User: A lone tryptophan stands out at this site, in a strand of the target, a RES domain-containing protein from Nocardia. The binder is a 67-residue minibinder.

Target sequence: MRFRAAMPNRHGRYPGVSGLVNGLAAAGRLAAPQERFRRIGNDWYQRNLIDPSTVDPRVYDQEAHPGAAAWFKSTAVEMIDRVAGYPEILDPHDVAWTRVVVVSPDTIIYDDPHQVIAVPPPAARRFRAPPLGVEN

Starting binder: MNDERYSEIRFLSEKGIQTITVKHDEFGALSEEEFEAWLARMAAKYGLPKKAIEAFRHLWLEVKEHQ

Backbone model:
């Protein structure tokens, strides 16, 4: 499963909820308790979840793997449980997010005990009918 | 069970925090007319804020492209 932005950013990508909270922090929009949660939570994931790019340096290469994204395995219960505080920060800031669950993932290019990196089907129609006011 | 992909969208309404779940196979099979009718029903039932309406429209477009 993946917890991500409900709306694409200006580059057409859907950041994870931790990335959305990091963006709020960079804009100076977090209250002190929220910033404290962000730092503790980000540090915990850095220590407890393998960074796939340390195993495969090309895993997130956008030319090789357009739209590659990390998905938690359903068995990674502690990884999933610790996500909850990130949406709790996003909600009062009116930042839309979604939880996406997949049973038959897209093309898997990396696999460890807690996560996979999957490449979605080709987005050949990246310019599909968004109204002109949707993209920034 | 291998092709069951779904999304949960959470939003704040007058009744508090609400969650709507959509299965991608079913959602992507909606025509534009069917999707707009579905969206209108959800907006009436839950009081969808603008951001939730936009999120469902983006999701429908994304899922429909991958059908």
């Amino acid at each position: 499963m993946r917890f991500r932005a409900a709306m694409p950013n200006r580059h057409g990508r859907y950041p994870g909820v931790s990335g959305l909270v990091n963006g709020l922090a960079a804009a100076g929009r977090l209250a002190a308790p929220q910033e404290r949660f962000r730092r503790i939570g980000n540090d915990w994931y850095q220590r407890n979840l393998i960074d796939p790019s340390t195993v495969d340096p090309r895993v997130y290469d956008q030319e090789a793997h357009p739209g590659a994204a990390a998905w938690f395995k359903s068995t990674a219960v502690e990884m999933i449980d610790r996500v909850a505080g990130y949406p709790e920060i996003l909600d009062p800031h009116d930042v839309a997010w979604t939880r996406v669950v997949v049973v038959s993932p897209d093309t898997i290019i990396y696999d460890d005990p807690h996560q996979v990196i999957a490449v979605p089907p080709p987005a050949a129609r990246r310019f599909r009918a968004p109204p002109l006011g949707v993209e920034n | 069970m291998n092709d069951e992909r779904y999304s949960e969208i959470r939003f704040l309404s007058e009744k508090g925090i609400q969650t709507i779940t959509v299965k991608h196979d079913e959602f992507g099979a909606l025509s534009e007319e069917e999707f707009e009718a579905w969206l209108a029903r959800m907006a009436a039932k839950y009081g969808l804020p603008k951001k939730a309406i936009e999120a469902f429209r983006h999701l429908w477009l994304e899922v429909k492209e991958h059908q």

How are swaps judged?

Model: Each candidate is built on the incumbent, the best design so far, and replaces it only by ranking higher. All structures and binding outcomes here are computed, not measured.

User: Does N2->Y give the target a stronger partner than the starting binder?

Model: No, a weaker one is predicted. A small polar side chain in the binder's opening loop becomes a large aromatic one. Neither version has a reliable placement on the target, so contacts cannot explain the drop. N2 stays.

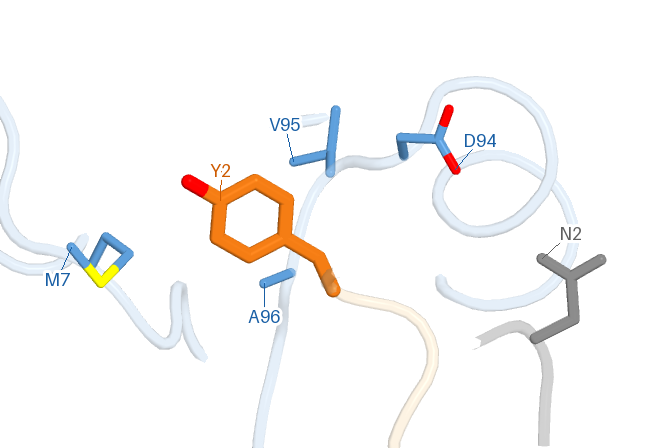
N2->Y near target M7, D94, V95 and A96, with the old binder laid onto the new pose, the old side chain gray, the new orange and target residues blue. Here and below, any dashes link polar atoms that lie close in one sampled model; a bond that most other predictions lack is treated as absent in the text.

User: Is E65->A bad news for binding?

Model: Neither good nor bad, as modelled. The binder's third helix loses a negative charge, but how it meets the target is uncertain either way. The starting binder remains the incumbent.

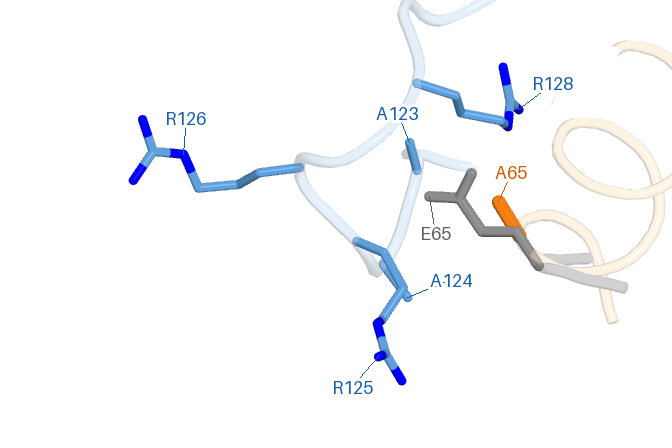
E65->A with target A123, A124, R125, R126 and R128.

User: Tag the candidate with H58->Y and L61->W: better, worse or tie.

Model: Better, by prediction. The binder now takes a definite position, with both new rings on its third helix. Y58 rests against target M7, P8 and P130, and W61 against target R128 and P130. Aromatic faces suit proline rings and methionine, which may explain the gain, though this comparison cannot divide the credit. Both swaps carry forward.

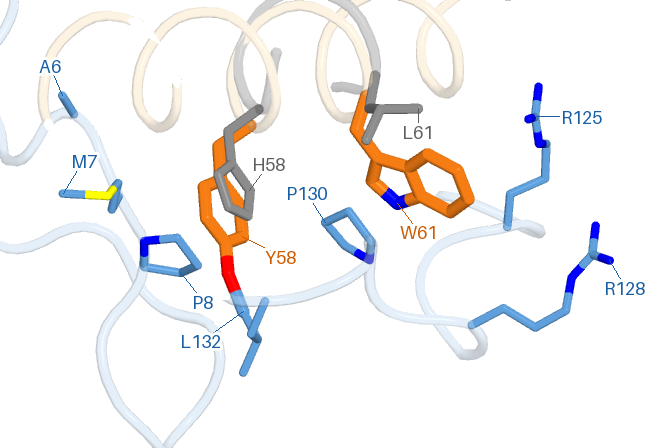
H58->Y and L61->W with target M7, P8, R128 and P130.

User: Does the reversal Y58->H make a stronger partner than the new incumbent?

Model: No, a weaker one is expected. Binder Y58 lies against target M7, P8 and P130, and with histidine the placement becomes uncertain even though binder W61 remains. The tyrosine therefore matters in its own right, probably because its larger ring covers this nonpolar patch better. It stays.

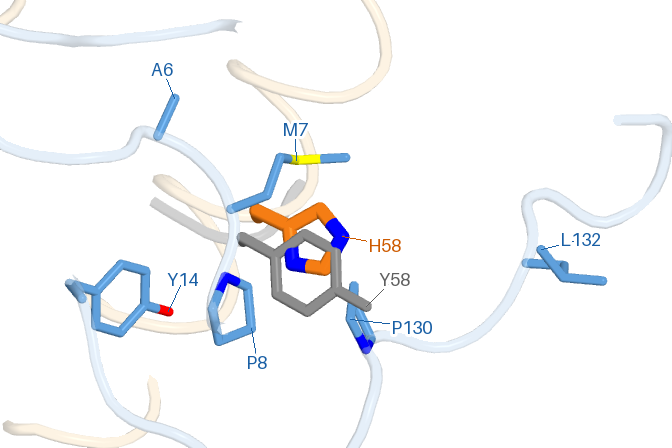
Y58->H with target M7, P8, Y14 and P130.

User: Is Y58->V bad news?

Model: Yes, very bad news for predicted binding. Tyrosine's fit against target M7, P8 and P130 gives way to no dependable arrangement. Valine is nonpolar but short, suggesting that the patch needs reach and a broad face as well. The incumbent stands.

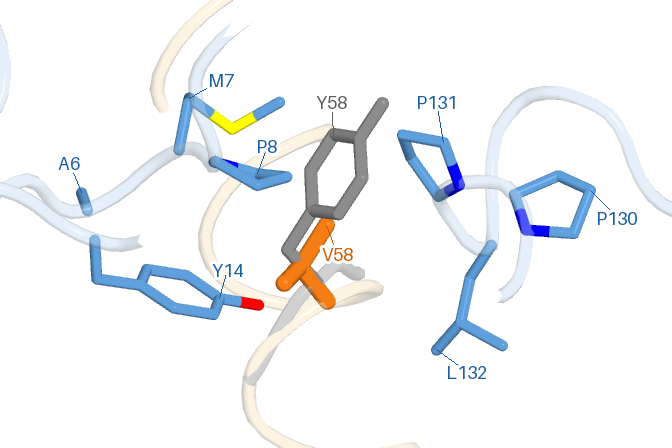
Y58->V with target M7, P8, P130 and L132.

User: Better, worse or tie for Y6->F together with E8->Y?

Model: Far worse, as computed. Both lie in the binder's first strand. Y6 pairs its backbone with target V101 and leans on it. E8 pairs with target R99, lies against it, forms a salt bridge to it, and hydrogen-bonds through its backbone to target T98. Without the hydroxyl at 6 and the charge at 8, the candidate has no settled placement, but neither swap can be blamed alone. Both are dropped.

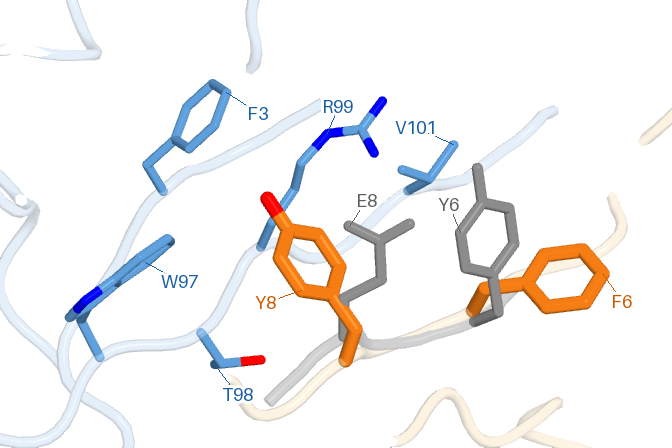
Y6->F and E8->Y, laid onto the earlier design's pose, with target W97, T98, R99 and V101.

User: Does the target get a stronger partner from E8->L?

Model: No, a far weaker one in the prediction. Leucine could in principle keep the backbone bonds to target T98 and R99, but it cannot form the salt bridge, and no trustworthy complex emerges. The charge pairing with target R99 appears important, so binder E8 stays.

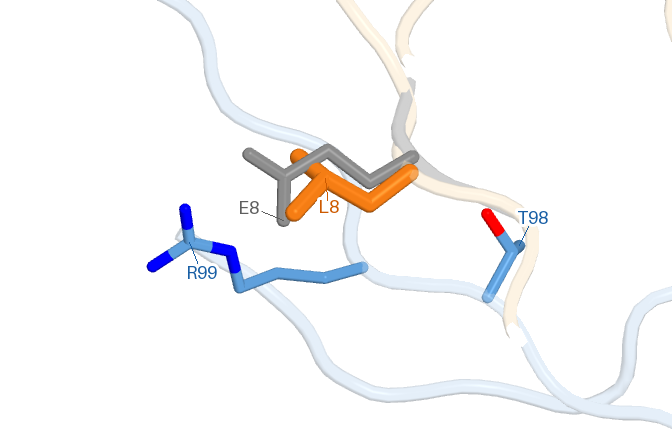
E8->L with target T98 and R99.

User: Is W61->R bad news for the binder?

Model: Neither good nor bad: predicted binding is about the same. Binder W61 lies against target R128 and P130, whereas arginine meets target F127. One contact seems to stand in for the other, so this helix position need not be aromatic. The incumbent keeps W61.

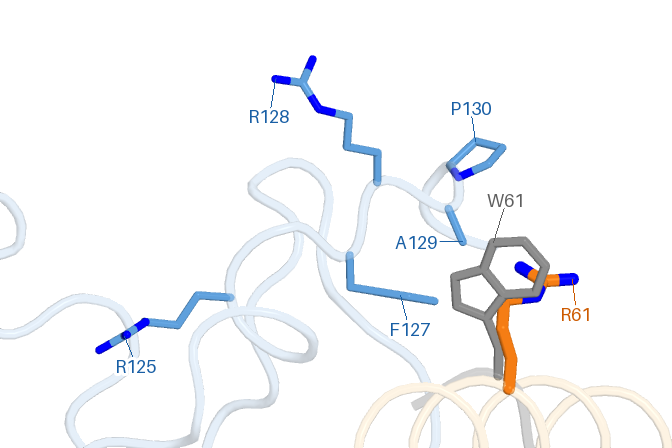
W61->R with target F127, R128 and P130.

User: Which tag fits A55->L: better, worse or tie?

Model: Worse, by a large computed margin. A55, in the binder's third helix, only grazes target A6 and M7, and with leucine the binder's position is unresolved. Light contact need not mean spare room, and the added bulk plausibly pushes the helix away. Alanine stays.

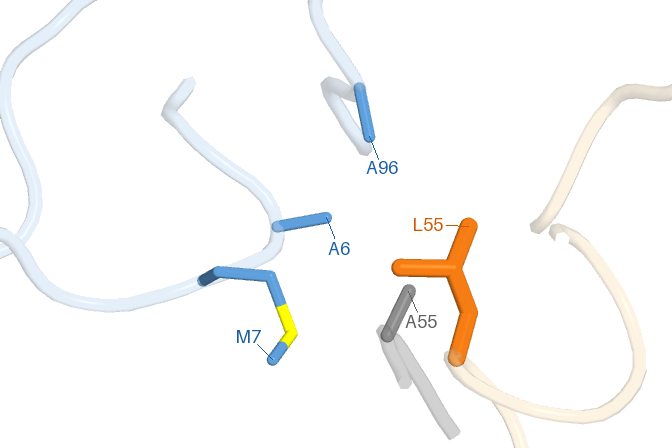
A55->L with target A6, M7 and A96.

User: Would Y6->L give the target a stronger partner?

Model: No, the modelled partner is weaker. Binder Y6 lies along target V101, backbone bonded to backbone, while the leucine candidate cannot be placed reliably. Leucine has the same backbone groups, so its forked side chain may fit this strand position less well. Y6 is retained.

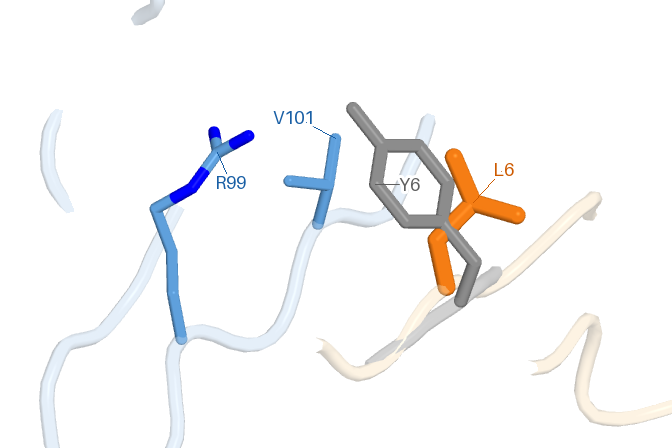
Y6->L with target R99 and V101.

User: Does H66->D spell bad news for binding?

Model: No, nor good news, according to the prediction. Near the end of the binder's third helix, histidine touches target P121, while aspartate forms a salt bridge with target R126. The exchange looks even, so a new salt bridge is no guarantee of a gain. H66 stays.

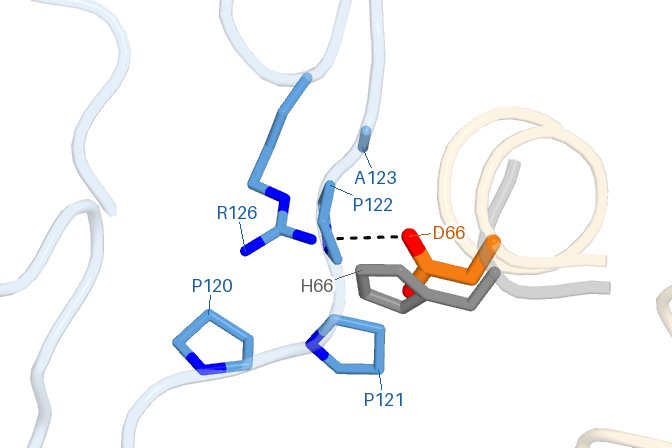
H66->D with target P120, P121, P122 and R126.

User: Tag R10->V combined with K64->T.

Model: Far worse, by prediction. R10, in the binder's first strand, forms a salt bridge with target D91 and lies against the tryptophan, target W97. Binder K64, in the third helix, has no lasting contact. The candidate lacks a clear binding position. Losing the arginine is the likelier cause, though the pair cannot prove it, and neither swap is kept.

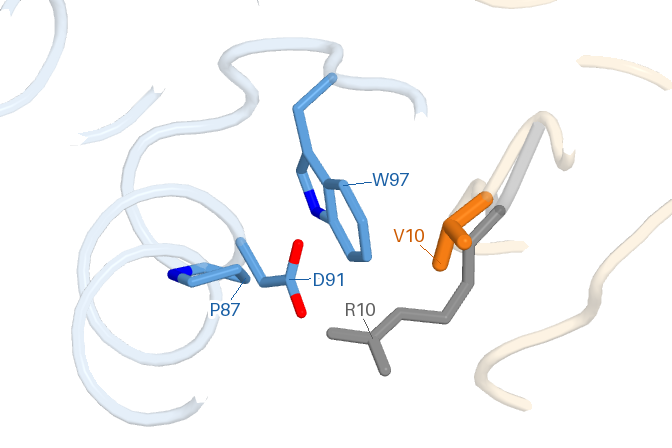
R10->V with target P87, D91 and W97.

User: Does R10->Y alone make a stronger partner?

Model: No, a much weaker one is predicted. The contacts with target D91 and W97 give way to an uncertain placement. Tyrosine could lie against a tryptophan, but arginine offers both a flat surface and a positive charge for the aspartate, and that combination seems to count. Binder R10 stays.

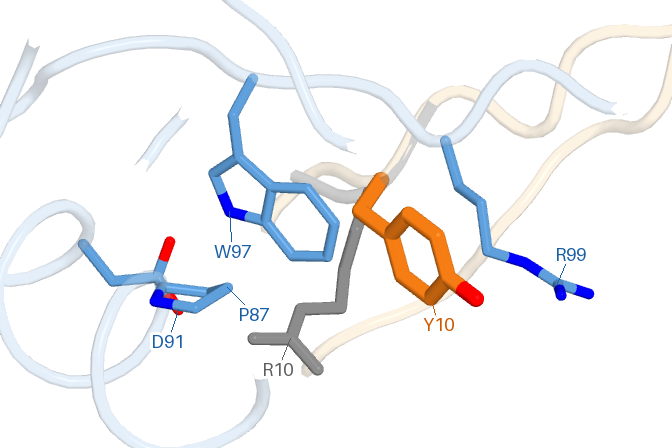
R10->Y with target P87, D91, W97 and R99.

User: Is I9->V bad news?

Model: No, it is good news for modelled binding. In the binder's first strand, isoleucine brushes target T98, and the smaller valine brushes target A6, W97 and T98. Elsewhere, binder R10 gains a backbone hydrogen bond with target W97, binder I17 meets target D91, and binder A55 settles against target A6. Binder E8 loses its backbone bond to target T98, and binder K51 its close fit against target D94. Trimming the side chain may let the strand seat more fully. V9 carries forward.

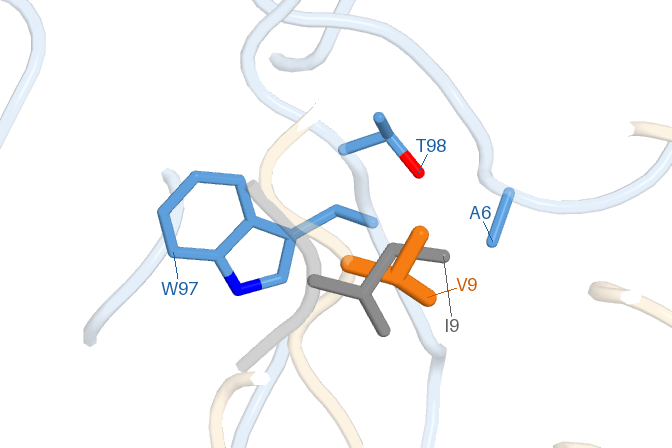
I9->V with target A6, W97 and T98.

User: Better, worse or tie for R5->S?

Model: Far better, as computed. In the loop before the binder's first strand, arginine touches target V102 and forms a salt bridge with target D106. Serine keeps the first contact, gives up the bridge and hydrogen-bonds to the backbone of target V103. Binder N2 also comes to rest on target V101. A short polar residue probably lets the loop lie closer. This candidate becomes the incumbent.

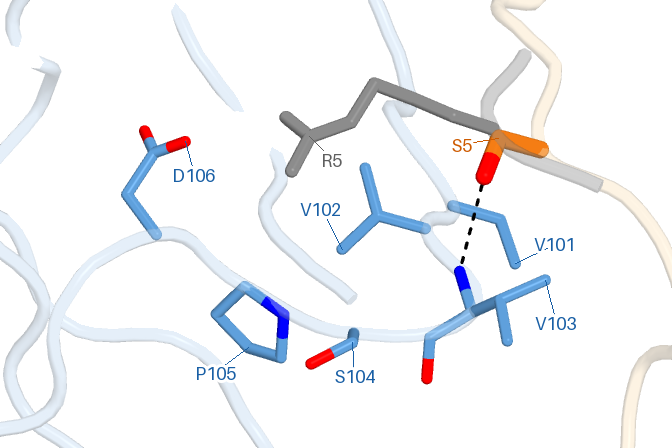
R5->S with target V101, V102, V103 and D106.

User: Does Y6->M give the target a stronger partner than that incumbent?

Model: No, an equivalent one is expected. Methionine keeps both the backbone pairing and the side-chain contact with target V101, and binder V9 presses more closely on target T98. Its flexible chain may adapt where leucine's does not, although those swaps are made on different incumbents. Y6 stays.

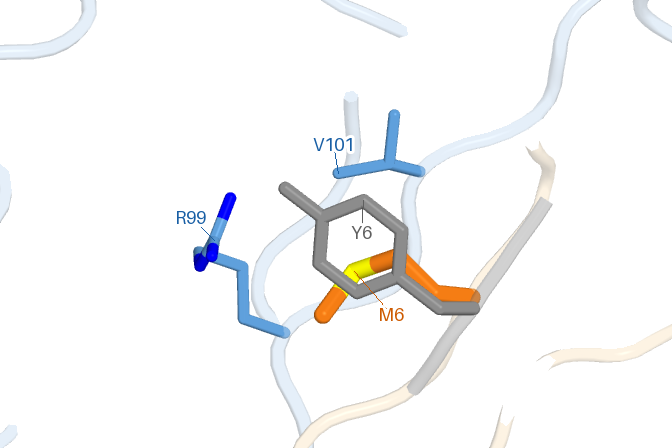
Y6->M with target R99 and V101.

User: Which design is best overall?

Model: The one carrying R5->S, I9->V, H58->Y and L61->W. It is predicted to bind far better than the start, with a confidently modelled interface.

Final binder: MNDESYSEVRFLSEKGIQTITVKHDEFGALSEEEFEAWLARMAAKYGLPKKAIEAFRYLWWEVKEHQ

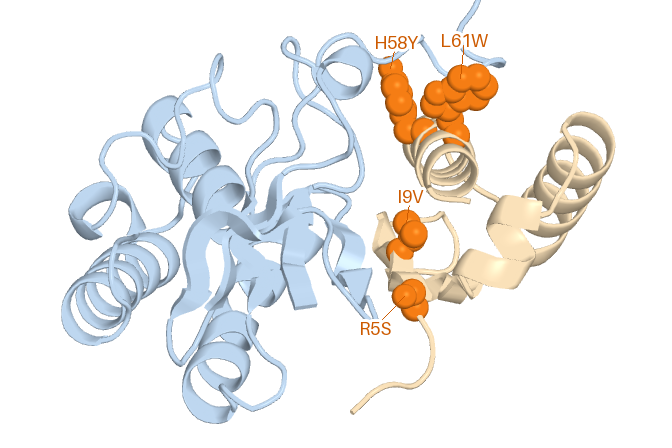
The whole final complex, with the target pale blue, the binder pale orange and side chains that differ from the start as orange spheres.

User: What does this target want from a binder?

Model: The predictions favor a binder strand whose backbone pairs with target W97, R99 and V101. Along it, they favor arginine at 10 for target D91 and W97, glutamate at 8 for target R99, tyrosine or methionine at 6, and valine over isoleucine at 9. Just before it, serine at 5 reaches the backbone of target V103.

They also favor a helix presenting tyrosine at 58 to target M7 and P8, with a small alanine at 55 against target A6 and M7. In the final model, binder K51 and E62 add salt bridges to target D94 and R4 respectively, though no swap tests them. Binder positions 61 and 66 look more tolerant, as does 65 in the starting design.

On the binder, the predictions argue against trading away the charges at 8 and 10, putting leucine at 6 or 55, shrinking the side chain at 58, or keeping a long arginine at 5 for the sake of its salt bridge.